# Designing a minibinder for UPF0125 protein H8F01_17980

The target is UPF0125 protein H8F01_17980 from Gammaproteobacteria.

Target sequence: MADRMTVEVVYATPAQRWLREVSLPVGSTVAEAIEASGLAREVPGLVVDPARLGVFSRKVTPDQLVGEGDRVEIYRPLMLDPKEARRRRAHEG

Starting binder sequence: QISPEALEELAKAFFFKNIKKKGLSIEEIIEEAEKFFEKLFKKNYGVDDEEFSFYFNRIIIIMYDLYEEYKKQ

Here is the predicted structure of the unmutated complex.
Amino acid sequence: MADRMTVEVVYATPAQRWLREVSLPVGSTVAEAIEASGLAREVPGLVVDPARLGVFSRKVTPDQLVGEGDRVEIYRPLMLDPKEARRRRAHEG
Amino acid sequence: QISPEALEELAKAFFFKNIKKKGLSIEEIIEEAEKFFEKLFKKNYGVDDEEFSFYFNRIIIIMYDLYEEYKKQ
Repeated sequence: MADRMTVEVVYATPAQRWLREVSLPVGSTVAEAIEASGLAREVPGLVVDPARLGVFSRKVTPDQLVGEGDRVEIYRPLMLDPKEARRRRAHEG
Repeated sequence: QISPEALEELAKAFFFKNIKKKGLSIEEIIEEAEKFFEKLFKKNYGVDDEEFSFYFNRIIIIMYDLYEEYKKQ
């Protein structure tokens, strides 16, 4: 019999937070938690960048395992105000 | 660099200073925090734009956690 665990997945912008609780088989990954959460399909404009993920404020990769009670954090892409986006393009290199 | 514990302490201090003293929405508080922490992290820790974005996204999540708890009071 497969053991299961409870994991949270969160995404936030300054304007709003989305939080989902998912039940996953033990041995599941960060990527599987995000998929189970449905957030990428539910949140307009959300693009999951595999380099911008965390668990309790520490960077993780999509292939890392999650554990009971973990909270996977999806960080927004580098969506900057117009001034910052303009600066970043000017220094792209 | 900046530890997760340090980020939490900084986010908490900024949040409670602003939620109590201003009639600002959580979104407005987070926008003010972005301006404040961008200057602080770049000046005092040499953090570049990508590192700042990573740190600040974690701060947003922390502030929403604090906000949800604050609103329950």

All structures and changes in binding described here come from computation, not measurement.

## N to E at position 44, F to L at position 54

Given these swaps, the model would expect improved binding. Binder position 44, in helix 2, has no lasting target contact with either residue. In helix 3, F54 lies against target K59 and Y75, whereas L54 lies against R52 and Y75. Binder R58 also gains a hydrogen bond to target Y75. The smaller leucine may fit more comfortably, although the two swaps are not tested separately. This mutant becomes the parent, the design on which further swaps are made.

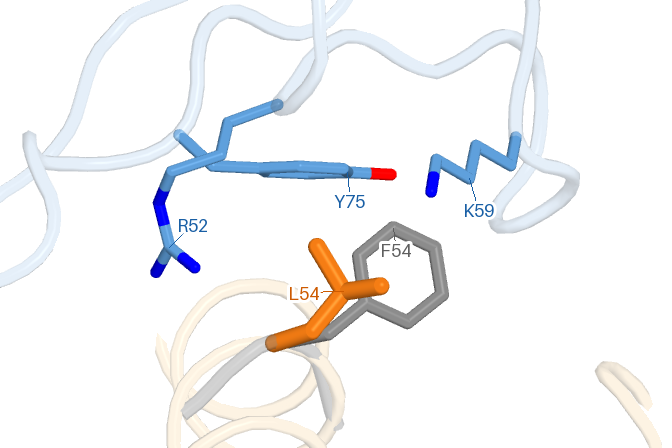
F to L at position 54 near target R52, K59 and Y75, with the old side chain gray, the new one orange and target residues blue. Dashes in these pictures mark polar contacts in a single prediction; some don't hold up in repeat predictions, and the text doesn't count them.

## I to E at position 60, E to R at position 68

For this mutant, predicted binding falls far below the parent's. Both positions lie in helix 3, where I60 rests on target A12, T13 and P14, and E68 grazes target R17. The mutant cannot be placed reliably on the target. Burying a carboxylate against a largely nonpolar patch could be costly, as could bringing two arginines together. The parent is kept.

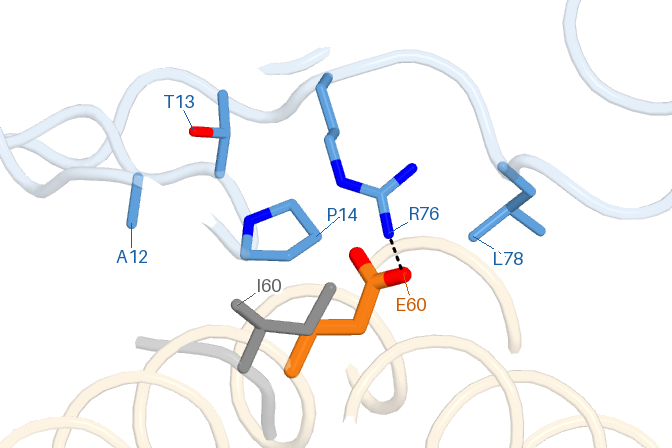
I to E at position 60, with target A12, T13, P14, R76 and L78.

## E to D at position 31, I to F at position 61

This mutant is predicted to bind much less strongly and is discarded. D31, in helix 2, brushes target P14, where E31 has no lasting contact. In helix 3, F61 keeps the isoleucine's contacts with target V10, E73 and Y75 and adds Y11 and A12. However, binder P4 loses target S57, and binder I60 loses target T13. The ring may be too bulky to let its neighbors settle: touching more of the target need not mean fitting it better.

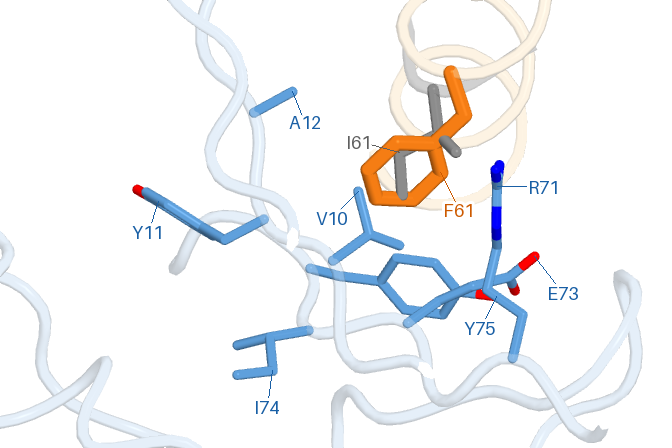
I to F at position 61, with target V10, Y11, A12, R71, E73, I74 and Y75.

## S to P at position 53, Y to F at position 64

From what the model says, these helix 3 swaps likely diminish binding greatly. P53 gives up the serine's hydrogen bond to target R52 and leans on L78. F64 still lies against target P14, Q16 and R17 and adds A12, but it lacks the tyrosine hydroxyl, and the hydrogen bonds to the target backbone at P14, A15 and Q16 disappear. Either loss could matter, and proline may also strain the helix. The parent stays.

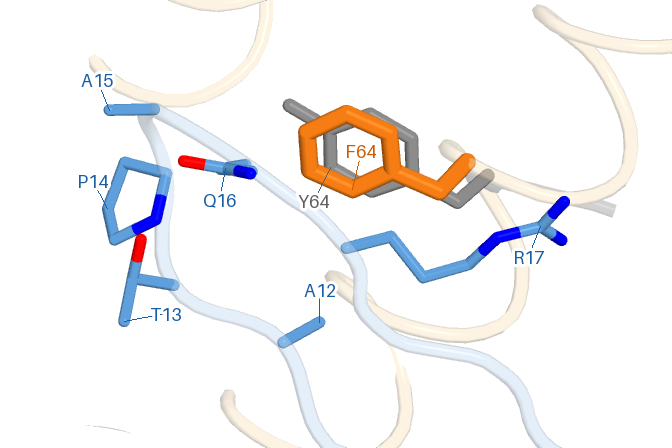
Y to F at position 64, with target A12 through R17.

## P to T at position 4, I to W at position 30

The prediction places this mutant far below the parent, so it is dropped. In the parent, P4 in helix 1 rests against target S57 and R58, while I30 in helix 2 meets target P14. No dependable complex emerges for the mutant. Tryptophan may be too large for the space beside target P14, but the loss of the binder's proline could also contribute.

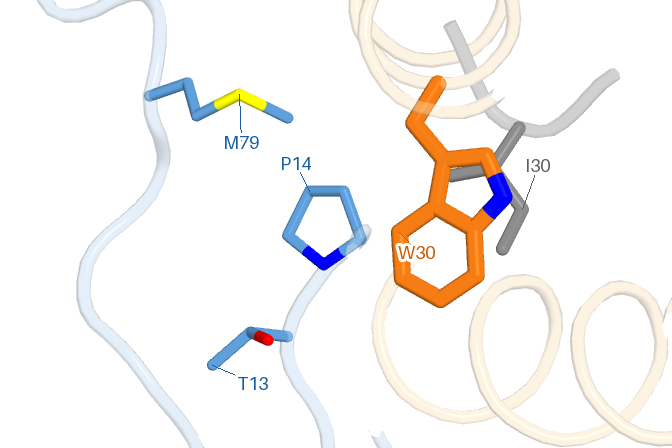
I to W at position 30, with target T13, P14 and M79.

## I to V at position 30, N to P at position 57

Modelled binding under these swaps is severely impaired. V30 keeps the contact with target P14. P57, in helix 3, still meets target Y75 but loses the asparagine's hydrogen bonds to R76. Binder S53 gains contacts with target R52 and L78, while binder E27 and Y64 slip off target P14 and binder L54 leaves Y75. Proline cannot donate hydrogen bonds and tends to distort helices, making it the likelier cause. The parent is unchanged.

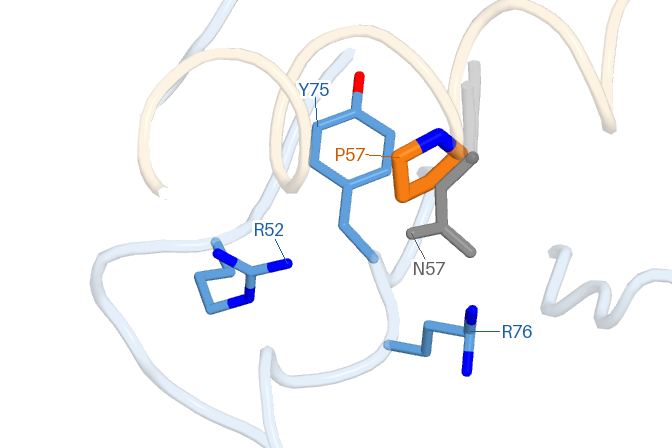
N to P at position 57, with target R52, Y75 and R76.

## I to L at position 30, R to P at position 58

Given this pair, the model would expect diminished binding. L30 still meets target P14. P58, in helix 3, stays against target S57 and Y75 but loses the arginine's hydrogen bonds to both. Binder E34 gains a salt bridge to target R76, yet binder E27 loses target P14 and binder L54 loses Y75. A distorted helix could account for these shifts, and neither swap is kept.

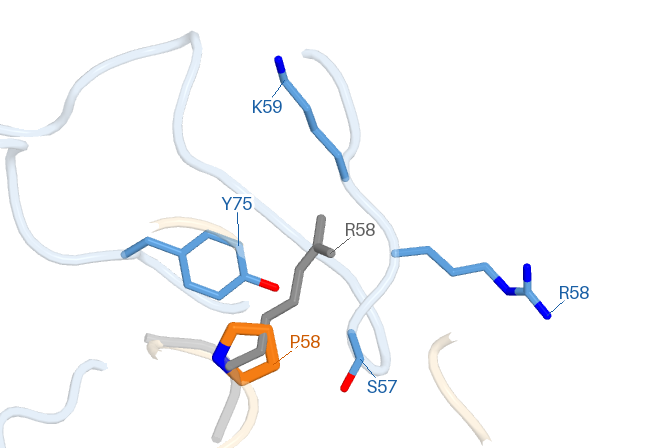
R to P at position 58, with target S57, R58, K59 and Y75.

## I to Y at position 30, E to L at position 38

The computed result for binding is a large loss relative to the parent, which is retained. Both sites are in helix 2, where I30 touches target P14 and E38 has no lasting target contact. As with the tryptophan mutant, the model finds no convincing way to seat the binder. This suggests that position 30 has little room for an aromatic ring, though both mutants carry a second swap.

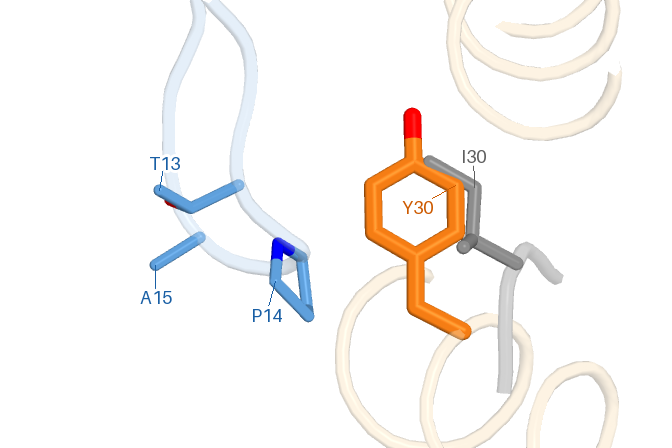
I to Y at position 30, with target T13, P14 and A15.

## A to K at position 6, R to M at position 58

This mutant is predicted to bind more strongly, and it becomes the parent. Position 6, in helix 1, makes no lasting target contact before or after. M58 rests on target S57 and Y75 without the arginine's hydrogen bonds. Binder L54 now reaches target K59, and binder E68 settles against target R17. Methionine is flexible, uncharged and helix-friendly, which may suit a surface bordered by target R58 and K59. A contribution from K6 cannot be excluded.

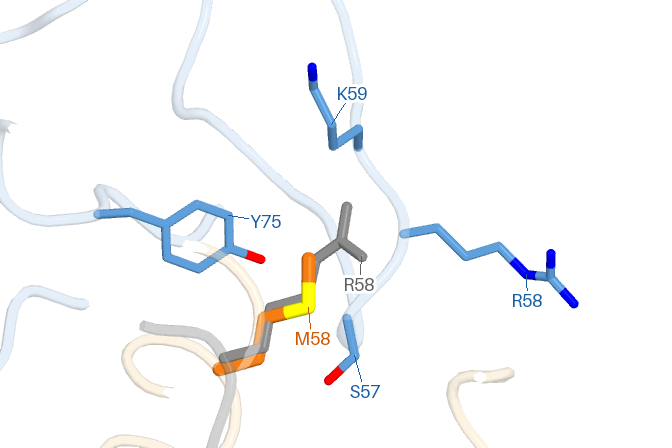
R to M at position 58, with target S57, R58, K59 and Y75.

## N to M at position 57, Y to E at position 64

According to the model, these swaps likely weaken binding sharply, and they are rejected. In the parent, N57 hydrogen-bonds to target R76, and Y64 both covers and hydrogen-bonds to the target loop around P14. The mutant's position on the target is too uncertain to interpret. Methionine lacks the polar amide and glutamate lacks the ring, so helix 3 may lose two anchors at once.

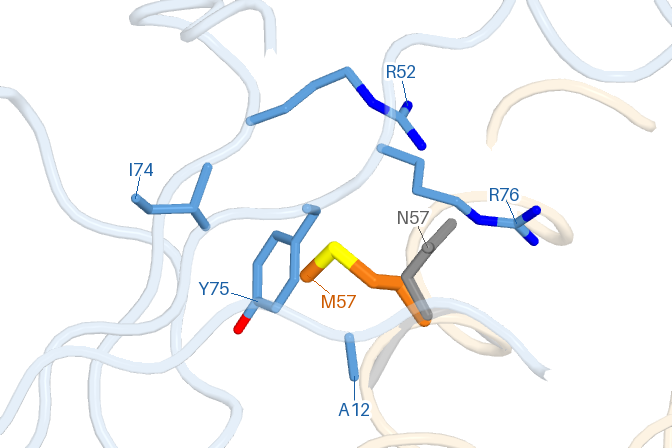
N to M at position 57, with the mutant laid onto the parent's pose and target A12, R52, I74, Y75 and R76 drawn.

## E to A at position 38, E to D at position 68

Predicted binding puts this mutant about level with the parent. A38, like E38, has no lasting target contact. D68 forms a salt bridge with target R17, which E68 simply rests against. The bridge brings no evident gain, perhaps because water competes for these charges. The parent stays.

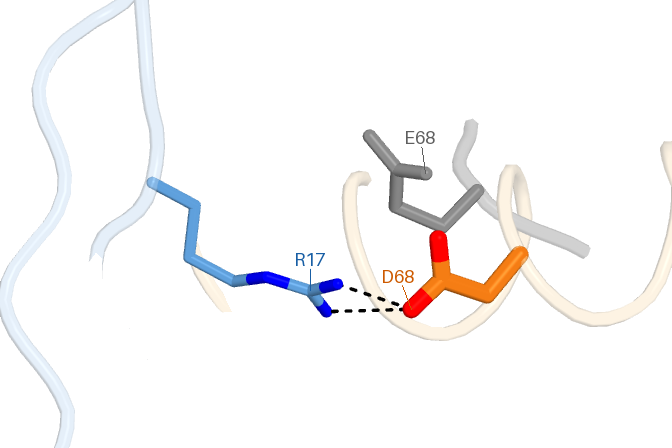
E to D at position 68, with target R17.

## E to A at position 38, M to K at position 58

Binding under this pair is predicted to be greatly impaired, so neither swap is kept. A38 again stays clear of the target, and its presence in the preceding neutral mutant points toward K58 as the cause. Lysine keeps the methionine's contacts with target S57 and Y75 and adds a hydrogen bond to the S57 backbone. However, binder L54 loses target K59, and binder N57 loses a hydrogen bond to target R76. Nearby positive charges may repel lysine, but arginine serves here in earlier parents, so charge alone is an incomplete explanation.

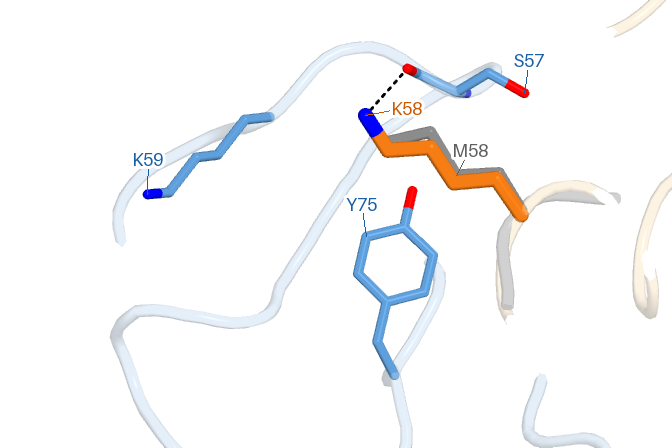
M to K at position 58, with target S57, K59 and Y75.

## P to F at position 4, E to M at position 27

Given these swaps, the model would expect far weaker binding. F4 lies against target F56 and S57, where proline meets S57 and R58. In helix 2, M27 keeps target A15 but loses the glutamate's contact with P14. Binder N57 also loses a hydrogen bond to target R76, and binder E68 leaves target R17. These scattered changes suggest that the binder sits differently, and the parent is kept.

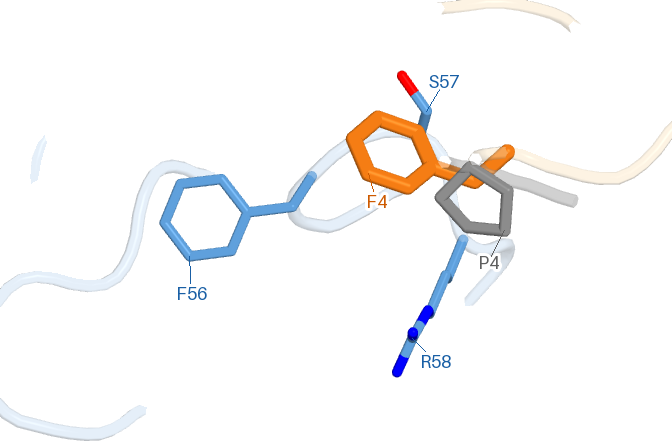
P to F at position 4, with target F56, S57 and R58.

## L to V at position 7, Y to M at position 64

The computed outcome is a loss of binding relative to the parent, which stays. V7, in helix 1, gives up the leucine's faint contact with target S57. M64 touches target A12, Q16 and R17 but loses the tyrosine's contact with P14 and its backbone hydrogen bonds. Binder N57 also loses its bond to the target R76 backbone. As with phenylalanine, nonpolar contact seems a poor substitute for a ring bearing a hydroxyl.

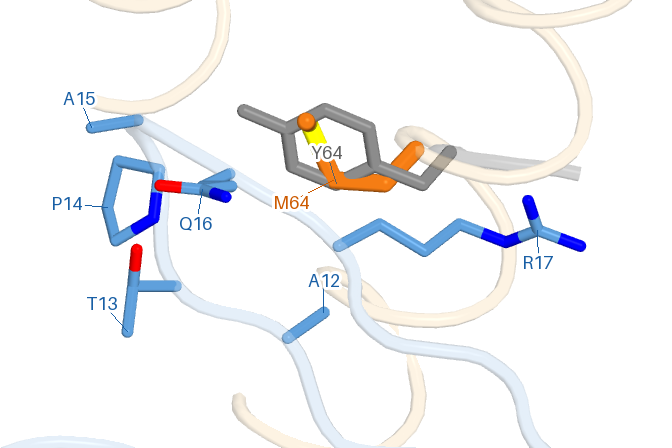
Y to M at position 64, with target A12 through R17.

## K to R at position 20, E to A at position 38

This mutant is expected to bind about as strongly as the parent and does not replace it. Neither position 20, in a binder loop, nor position 38 holds a lasting target contact before or after. The result is consistent with mild swaps outside the binding surface.

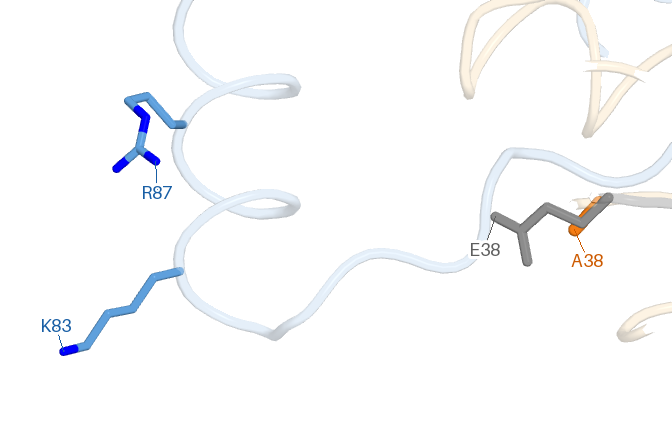
E to A at position 38, with target K83 and R87.

## N to S at position 57, I to L at position 62

From what the model says, these helix 3 swaps likely enhance binding. Binder S57 keeps the asparagine's hydrogen bonds to target R76 and its contact with Y75, though it no longer presses against R76. Binder I60 now does so. L62, like I62, only grazes target S57. Serine may preserve the polar link while leaving room for a closer fit, and leucine may favor the helix, but their effects cannot be separated. This mutant becomes the parent.

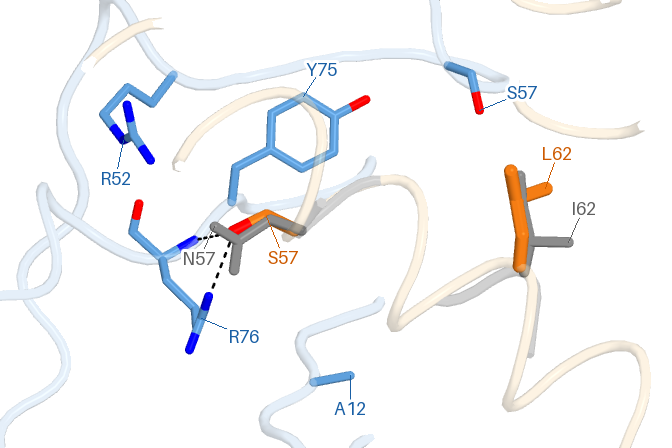
N to S at position 57 and I to L at position 62, with target A12, R52, S57, Y75 and R76.

## E to L at position 5, D to H at position 65

The prediction places this mutant roughly level with the parent, which is retained. L5, in helix 1, loses the glutamate's salt bridge to target R58. H65, in helix 3, only brushes target R71, with which aspartate forms a salt bridge. These charge pairs apparently add little, or other effects offset their loss.

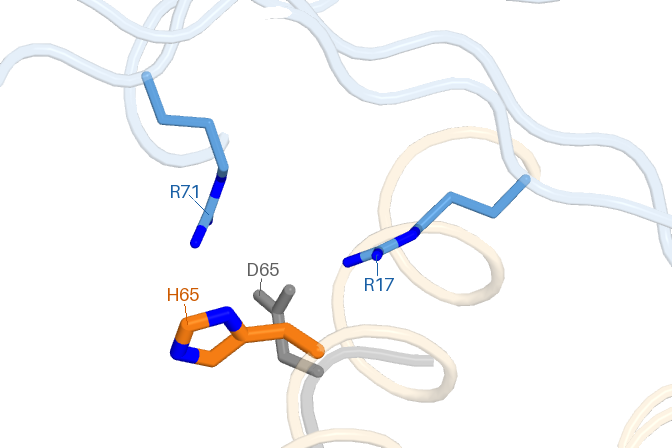
D to H at position 65, with target R17 and R71.

## D to N at position 49, E to Q at position 68

Modelled binding under these helix 3 swaps is essentially preserved. N49, like D49, skims target L78, while Q68 touches target R17 more lightly than E68 does. Neither negative charge appears necessary, and the parent stays.

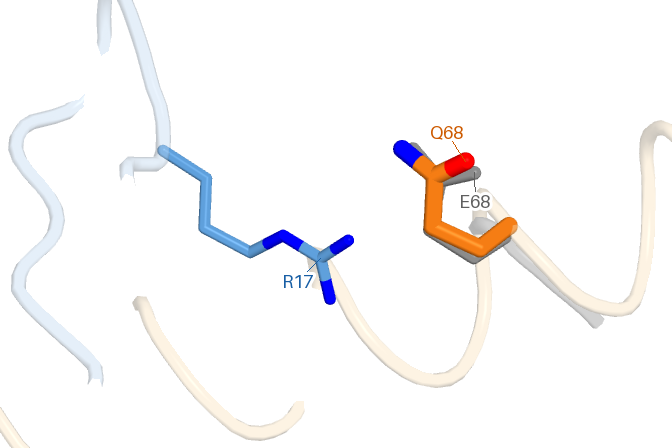
E to Q at position 68, with target R17.

## The final design

The best design carries six swaps: A to K at position 6, N to E at position 44, F to L at position 54, N to S at position 57, R to M at position 58 and I to L at position 62. It is predicted to bind far better than the starting binder, and the model is confident of its interface.

Final binder sequence: QISPEKLEELAKAFFFKNIKKKGLSIEEIIEEAEKFFEKLFKKEYGVDDEEFSLYFSMIIILMYDLYEEYKKQ

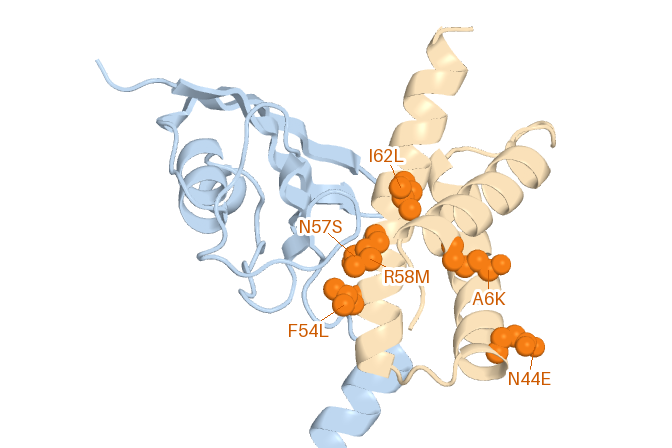
The final complex, with the target pale blue, the binder pale orange and side chains that differ from the start as orange spheres.

## What the target wants from a binder

Because the swaps come in pairs, preferences at single positions are inferences. The predictions favor an interface carried by an unbroken helix 3. Its nonpolar side chains are of moderate size: L54 and M58 around target Y75, I60 against target A12 through P14, and I61 against target V10, E73 and Y75. Polar groups belong where they find partners, with serine at 53 bonding to target R52, serine at 57 to target R76, and tyrosine at 64 to the target backbone from P14 to Q16. Binder P4, E27 and I30 support the edges, while charges at 5, 49, 65 and 68 appear dispensable.

The predictions argue against proline at 53, 57 or 58, aromatic rings at 4, 30 or 61, lysine at 58, glutamate at 60, and replacing Y64. They favor a close fit that preserves the hydrogen bonds at 53, 57 and 64 over added bulk or extra salt bridges.